User: How can a binder grip a surface where acidic and basic side chains surround a small hydrophobic patch? My target is a MerR family DNA-binding transcriptional regulator from Actinomycetes.

Target sequence: MSSPDAASSPDVASADRDEPTLKVGEVAERVRLSHRTVRYYDDEGLLTAARSAGNYRLYAERDVERLLLIRVLKPLGYTLEEMRELLHLVASLEDPDHRPTDREREELETFTVDVKRRRDRLAEQLAAADDFYASLEGRLG

Starting nanobody: QVQLVESGGGLVQAGGSLRLSCAASGFTVSKSNLYWYRQAPGKEREWVAAIYRILGIIEYADSVKGRFTISRDNAKNTVYLQMNSLKPEDTAVYYCYVVPKGDYWGQGTQVTVSA

Computed backbone of the complex, before any changes:
């Protein structure tokens, strides 16, 4: 019988962030997106999927991280092209051995300001939706 | 040297609560994707919850969502799994698993939920 210790399971071979080991179903479950949505972002060039010998897509932990970021960026109103650029910036700064340049730091500062503006816009939209919802409830009641 | 030590398991009645801890050394938990998995006897290991380094995003398996809460204490370099409204089907050995530079698992902690 397999030991519950991780060292005894060949299915949990090297889980390097860059090693493509995850099928679309596992990725979709972890990031709570549909299979179609994961494939869509891959087709649009936002992910780094590889093909297995059986010609199905395999994803790395890095792709999970990219999808989680996309889940945050998309509601903020970023387009696919904007997300592509931002994922590239984030990837360069994710490297723990990478020291950010002054330009990268400026890009992060600009991005941070822009995210706050978009977040504030979402808060305004939520308030408007809350008002509308309250109006509808008032009609029922 | 990377090391993960789970603790907090035990025997509890259905409806009860337990808090599991995963104490880490040799790496920083906030810079890693950390997962809780569980394995019941004779079954395959299943994912339970994750806390990601990217934005501190948290996700749960559907079977535990609303009952379990994952959290992180960066000062103690420790990740927790608060398990509420426990059910007999939650009985398993619970493992933490991390992906910083490799494939590391803890030794596991037994959780037993009696009817």
């Amino acid at each position: 019988m397999s030991s519950p210790d991780a060292a005894s399971s060949p299915d949990v071979a090297s889980a390097d962030r860059d090693e493509p080991t995850l099928k679309v179903g596992e990725v979709a479950e972890r990031v709570r997106l549909s299979h179609r949505t994961v494939r869509y972002y891959d087709d649009e060039g936002l992910l780094t999927a590889a093909r297995s010998a059986g010609n199905y897509r395999l994803y790395a932990e890095r792709d999970v991280e990219r999808l989680l970021l996309i889940r945050v960026l998309k509601p903020l109103g970023y387009t696919l092209e904007e997300m592509r650029e931002l994922l590239h910036l984030v990837a360069s700064l994710e490297d723990p051995d990478h020291r950010p340049t002054d330009r990268e730091r400026e890009e992060l500062e600009t991005f941070t300001v822009d995210v706050k503006r978009r977040r504030d816009r979402l808060a305004e939209q939520l308030a408007a939706a809350d008002d509308f919802y309250a109006s509808l409830e008032g009609r029922l009641g | 040297q990377v090391q993960l030590v789970e603790s907090g398991g035990g025997l509890v009645q259905a409806g009860g609560s337990l808090r599991l801890s995963c104490a880490a050394s040799g790496f920083t938990v906030s810079k890693s994707n950390l997962y809780w998995y569980r394995q019941a006897p004779g079954k395959e290991r299943e994912w339970v919850a994750a806390i990601y380094r990217i934005l501190g995003i948290i996700e749960y398996a559907d079977s535990v969502k609303g009952r379990f809460t994952i959290s992180r204490d960066n000062a103690k370099n420790t990740v927790y799994l608060q398990m509420n409204s426990l059910k007999p089907e939650d009985t398993a050995v619970y493992y933490c698993y991390v992906v910083p530079k490799g494939d590391y698992w803890g030794q596991g902690t037994q959780v037993t939920v009696s009817a």

Advisor: It has to cover the nonpolar patch while giving partners to the charges it shields from water. All structures and outcomes here are computed predictions, not measurements. Residues are numbered sequentially along each chain, not by an antibody scheme. Each design is built on and compared with the best so far, the reference.

User: I need a binder at least as good as the starting one. Does I54V+P100D clear that bar?

Advisor: Yes, it is predicted to surpass it, and becomes the reference. In CDR2, Val54 keeps isoleucine's contacts with the target's Glu65 and Leu69 and trades Glu94 for Leu68, a more natural partner for a nonpolar side chain. In CDR3, Asp100 grazes target Asp16 and Arg17, where proline had no lasting contact. Either mutation could be responsible.

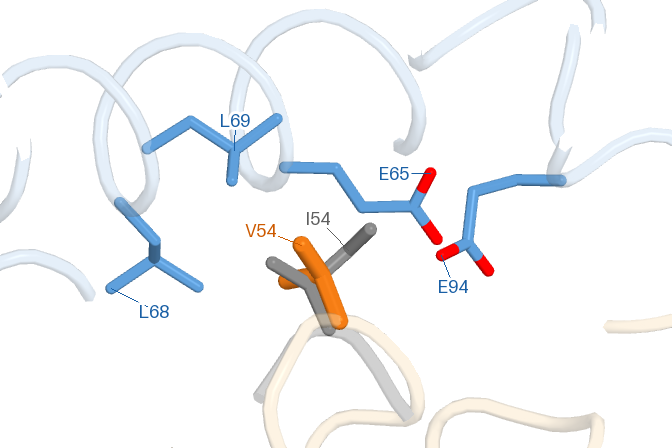
I54V near target Glu65, Leu68, Leu69 and Glu94, with the old side chain gray, the new one orange and target residues blue. Here and below, any dashes link polar atoms that lie close in one sampled model; some don't hold up in repeat predictions, and the text doesn't count them.

User: Tell me if Y35V compromises binding.

Advisor: Yes, predicted binding is compromised, so the reference stays. Tyr35 in CDR1 lies against the target's Arg30 and Glu61 and hydrogen-bonds to both. Valine only brushes Arg30, and binder Tyr37 loses its bond to that arginine, although binder Tyr52 gains one. The position seems to need tyrosine's reach and hydroxyl.

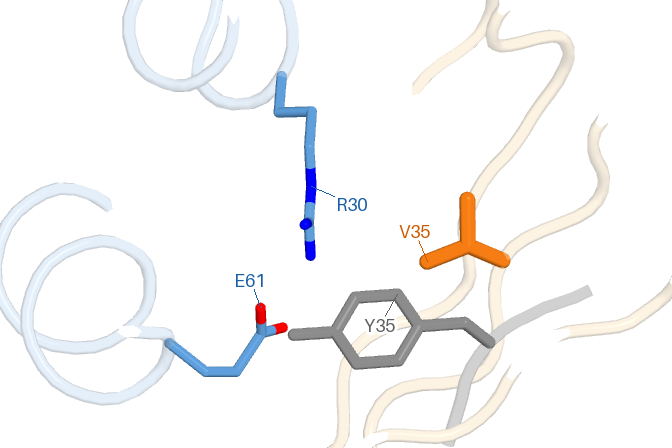
Y35V with target Arg30 and Glu61.

User: I'm worried V99I might wreck binding. Should I be?

Advisor: No, it is expected to enhance binding, and is carried forward. Val99 in CDR3 rests against the target's Asp16, Arg17 and Glu61. Isoleucine also reaches Ala15, so its extra carbon probably fills space beside that loop. The gain comes despite binder Tyr35 losing its bond to target Arg30, and binder Val54 leaving target Leu68.

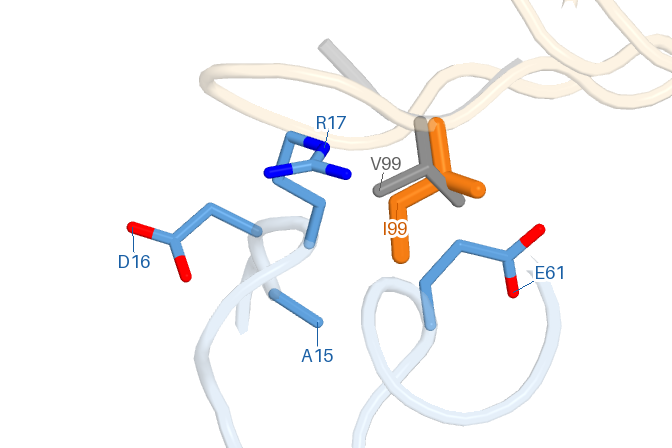
V99I with target Ala15, Asp16, Arg17 and Glu61.

User: What's the binding verdict on V54R?

Advisor: Unfavorable: much weaker predicted binding, so valine stays. Val54 sits against the target's Glu65 and Leu69. The variant cannot be placed reliably, leaving its contacts unknown, but a long, charged side chain may fit this partly hydrophobic spot poorly, even with acids nearby.

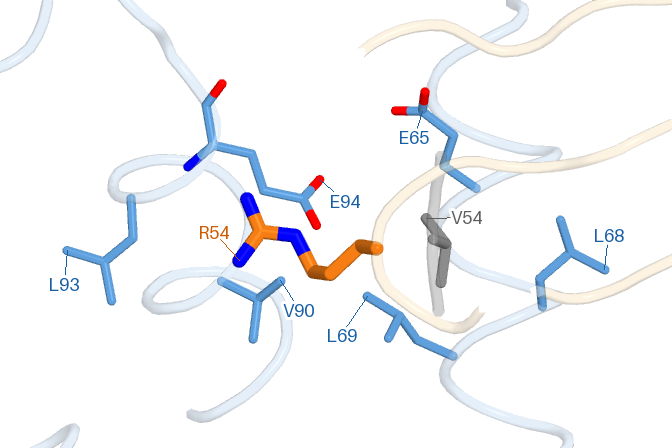
V54R overlaid on the reference pose, near target Glu65, Leu68, Leu69 and Glu94.

User: Is Y52F+L55A at least as good as the reference?

Advisor: Yes, it is modelled to bind better and takes over as the reference. In CDR2, Phe52 gives up tyrosine's hydrogen bond to the target's Arg30 backbone but stays on Val64 and Leu68, which suit a nonpolar ring. Ala55 only skims target Val72, where leucine made fuller contact, while binder Val54 regains target Leu68. The trimmed loop may settle better, though neither mutation can be credited alone.

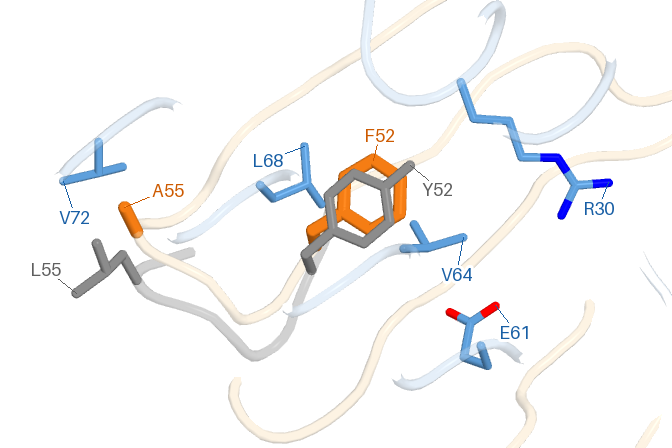
Y52F+L55A with target Arg30, Val64, Leu68 and Val72.

User: Does E59D compromise binding?

Advisor: Yes, severely in the prediction, so Glu59 stays. This CDR2 glutamate lies along the target's Arg32 and forms salt bridges with Arg32 and Arg71. With aspartate, no dependable pose emerges. The charge is unchanged but the side chain is a carbon shorter, suggesting that reach matters.

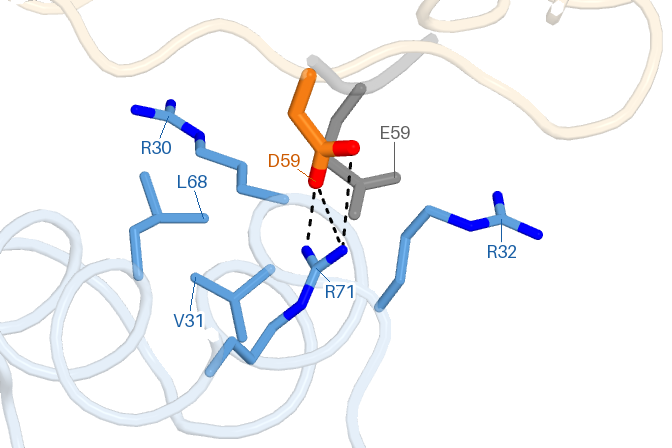
E59D with target Arg30, Arg32, Leu68 and Arg71.

User: Should I worry about F52Y+D100V?

Advisor: Yes, binding is predicted to worsen greatly, and the pair is dropped. Tyr52 covers the target's Val64 and Leu68 as phenylalanine does. Val100, however, loses aspartate's backbone hydrogen bond with target Arg17 and scarcely meets that residue. The pose shifts, and binder Asp103 loses a bond to the target's Ala15 backbone. A loosened CDR3 is plausible, but the mutations are not separated.

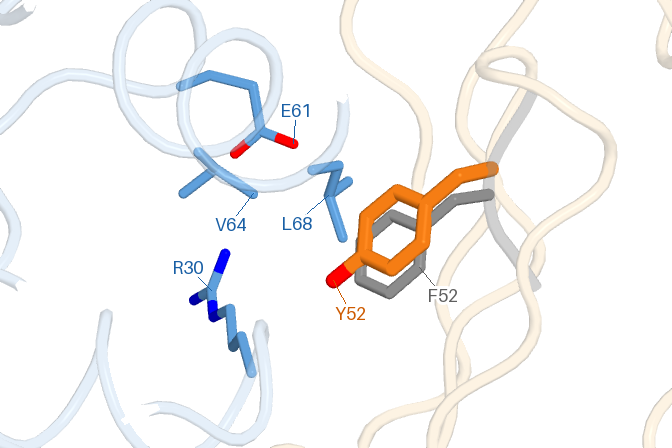
F52Y with target Arg30, Glu61, Val64 and Leu68.

User: What's the verdict on K31S+L34M+K101R?

Advisor: Favorable: stronger computed binding, making this the reference. CDR1 positions 31 and 34 have no persistent target contact before or after. Arg101 in CDR3, like lysine, just grazes the target's Asp16 and Pro96. The contacts do not explain the gain.

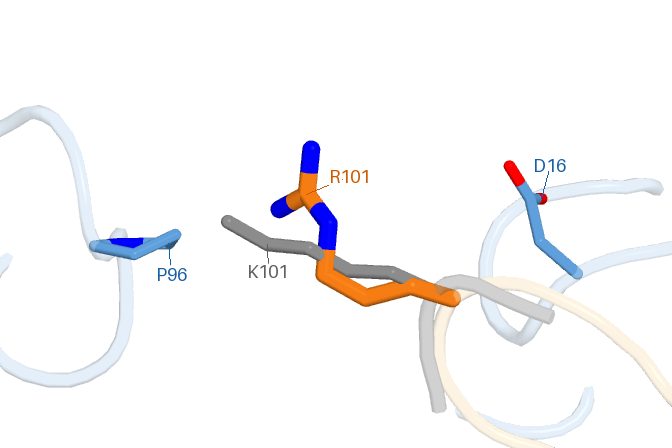
K101R with target Asp16 and Pro96.

User: I need to match that reference. Does E59D+D100F manage it?

Advisor: No, it is predicted to fall far short, and is set aside without a trustworthy pose. In the reference, Glu59 pairs with the target's Arg32 and Arg71, while Asp100 holds target Arg17 through a backbone hydrogen bond and a salt bridge. Phenylalanine cannot supply that charge, but E59D is already damaging alone, so the cost of D100F is unclear.

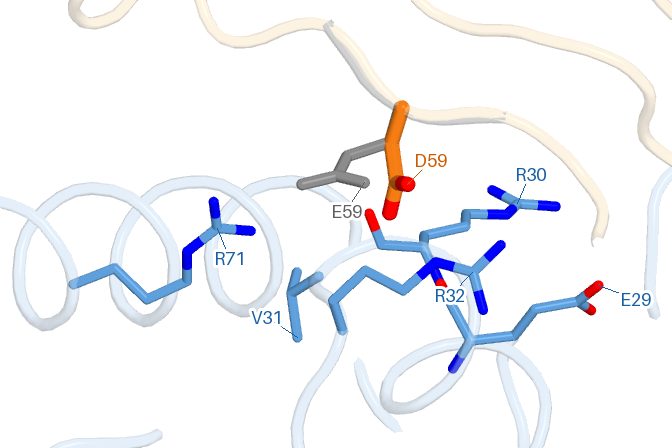
E59D overlaid on the reference pose, near target Glu29, Arg32 and Arg71.

User: Tell me whether S32N hurts binding.

Advisor: No, predicted binding is about the same, and the reference is kept. Neither serine nor asparagine at this CDR1 position steadily touches the target, which probably explains the tolerance.

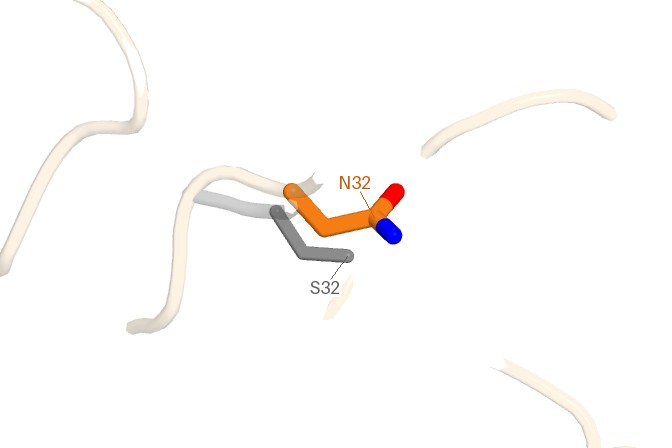
S32N, with no target residue close enough to draw.

User: Might R53K+I99R+R101K wreck binding?

Advisor: Yes, binding is expected to be much worse, so none is kept. Lys53 in CDR2 retains arginine's salt bridge with target Glu65 and its closeness to the like-charged Arg17. Arg99 stays on target Glu61 but leaves Asp16 and Arg17 to hydrogen-bond with Thr21 and the Glu19 backbone. Lys101 loses arginine's light contacts. Binder Asp100 and Asp103 lose their backbone pairing with target Arg17 and Ala15, suggesting that the new bonds cannot compensate for a displaced CDR3.

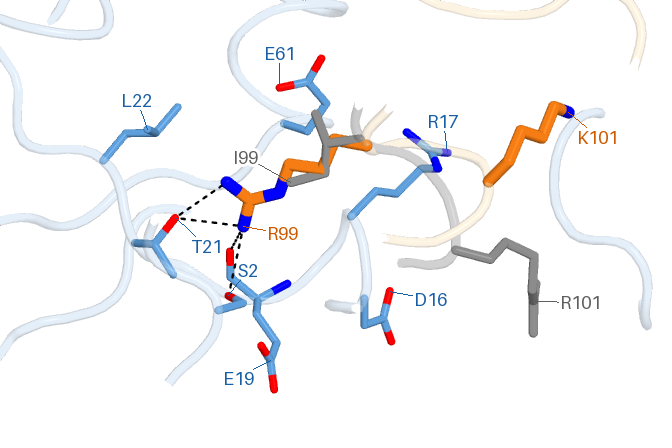
I99R+R101K with target Asp16, Arg17, Glu19, Thr21 and Glu61.

User: What's the binding verdict on F52L+G102I+Y104P?

Advisor: Unfavorable: far weaker modelled binding, and the reference stands. Phe52 rests on the target's Arg30, Val64 and Leu68, while Gly102 and Tyr104 in CDR3 skim the target loop around Ala13. The variant has no reliable placement. Losing the ring, crowding the glycine position or constraining the backbone with proline could each contribute.

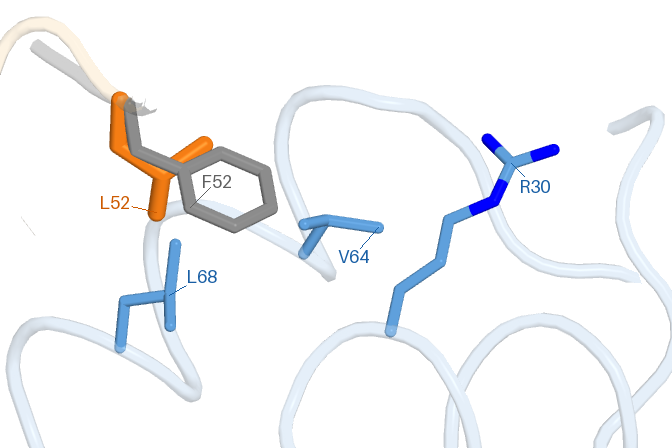
F52L overlaid on the reference pose, near target Arg30, Val64 and Leu68.

User: Does N33R+I99Y clear the bar set by the reference?

Advisor: No, it misses widely in the prediction and is discarded. Asn33 in CDR1 hydrogen-bonds to the target's Glu61 and Glu65, and Ile99 fits against target Asp16, Arg17 and Glu61. The variant's pose is too uncertain to read. Although arginine complements the acids in charge, the larger side chains may overcrowd this area.

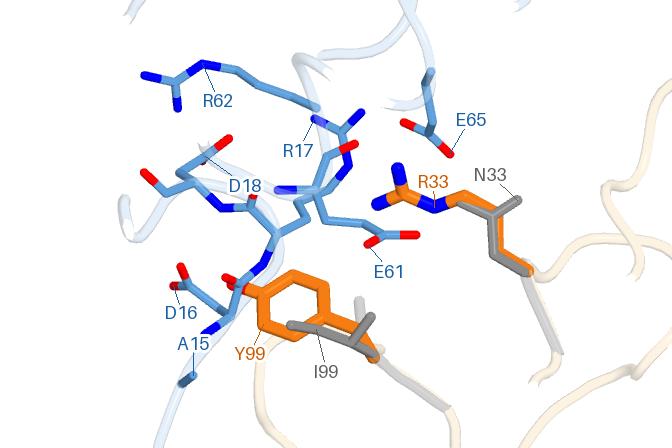
N33R+I99Y overlaid on the reference pose, near target Asp16, Arg17, Glu61 and Glu65.

User: Tell me if R101K+D103H compromises binding.

Advisor: Yes, computed binding drops sharply, so neither is adopted. Asp103 in CDR3 hydrogen-bonds to the target's Ser14 side chain and the backbone of Ser14 and Ala15. Histidine leans on target Ala13 and Ala15 and still bonds to the Ala15 backbone, but loses Ser14. Lys101 gives up faint contacts with target Asp16 and Pro96. The thinner hydrogen-bond network is a likely cause, though not isolated.

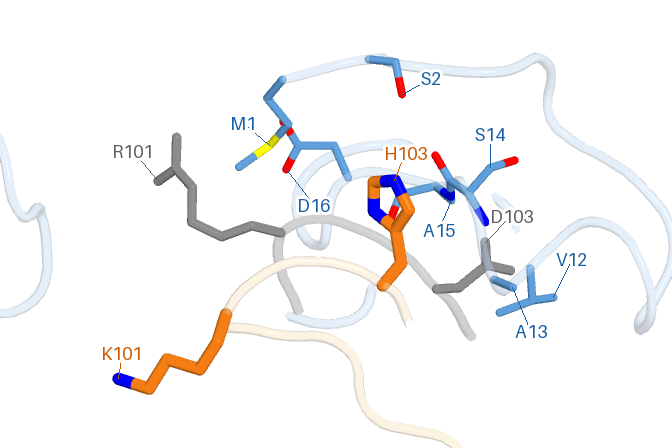
R101K+D103H with target Ala13, Ser14, Ala15 and Asp16.

User: I'm uneasy about Y104W. Should I be?

Advisor: Yes, binding is predicted to worsen, so tyrosine stays. Tyr104 only brushes the target's Ala13, and tryptophan makes no stable contact. Binder Asp103 loses a bond to the target's Ala15 backbone, so the bigger ring may act by disturbing its neighbor.

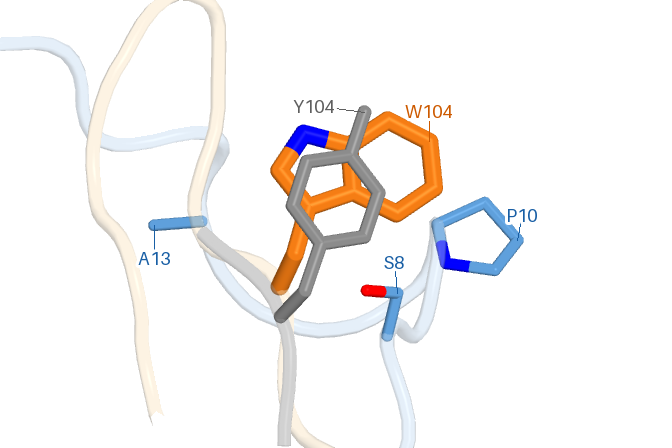
Y104W with target Ser8, Pro10 and Ala13.

User: What's the verdict on S31K+V54I?

Advisor: Unfavorable: much weaker predicted binding, leaving the reference unchanged. Position 31 stays clear of the target either way. Val54 meets target Glu65, Leu68 and Leu69, whereas isoleucine keeps only Glu65. Valine seems to fit the leucines better, though Lys31 may contribute indirectly.

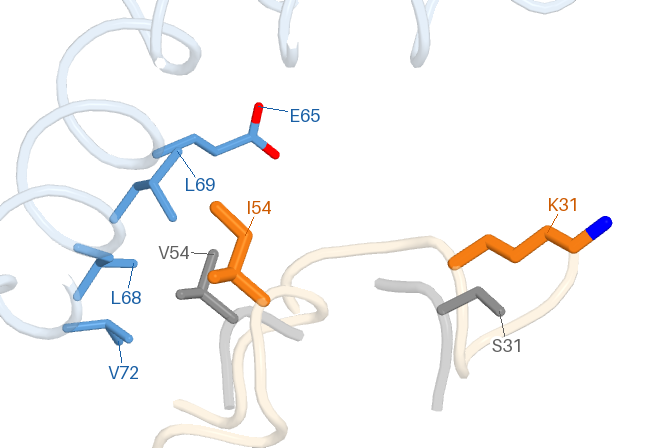
S31K+V54I with target Glu65, Leu68, Leu69 and Val72.

User: Which design is best overall?

Advisor: The one carrying K31S+L34M+Y52F+I54V+L55A+V99I+P100D+K101R. It is predicted to bind far better than the start, with a confidently modelled interface.

Its sequence: QVQLVESGGGLVQAGGSLRLSCAASGFTVSSSNMYWYRQAPGKEREWVAAIFRVAGIIEYADSVKGRFTISRDNAKNTVYLQMNSLKPEDTAVYYCYVIDRGDYWGQGTQVTVSA

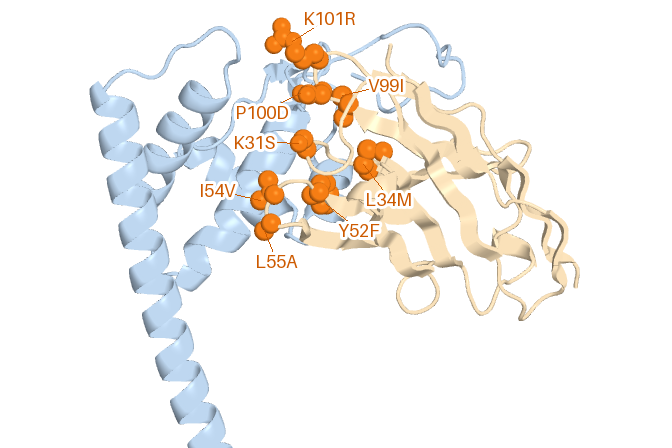
The whole final complex, with the target pale blue, the binder pale orange and side chains that differ from the start as orange spheres.

User: So what does this target want from a binder?

Advisor: The predictions favor closely fitted nonpolar side chains on the target's helical patch of Val64, Leu68 and Leu69, supplied by the binder's Phe52, Val54 and Ile57.

Around that patch, they favor polar groups of suitable length. Binder Asn33 bonds to target Glu61 and Glu65, and binder Arg53 pairs with Glu65. Binder Tyr35 spans target Arg30 and Glu61, with framework Tyr37 and Trp47 also meeting Arg30. Binder Glu59 reaches target Arg32 and Arg71, joined at Arg32 by framework Asp62.

Along the target loop from Ser14 to Arg17, they favor a CDR3 with aliphatic Ile99 and the aspartates at 100 and 103, which pair with the target's backbone.

They argue against shortening binder positions 35 or 59, arginine at 54 and tryptophan at 104. Bulky residues at 33 and 99 and replacements for either CDR3 aspartate also look risky, though that evidence comes only from combined mutations.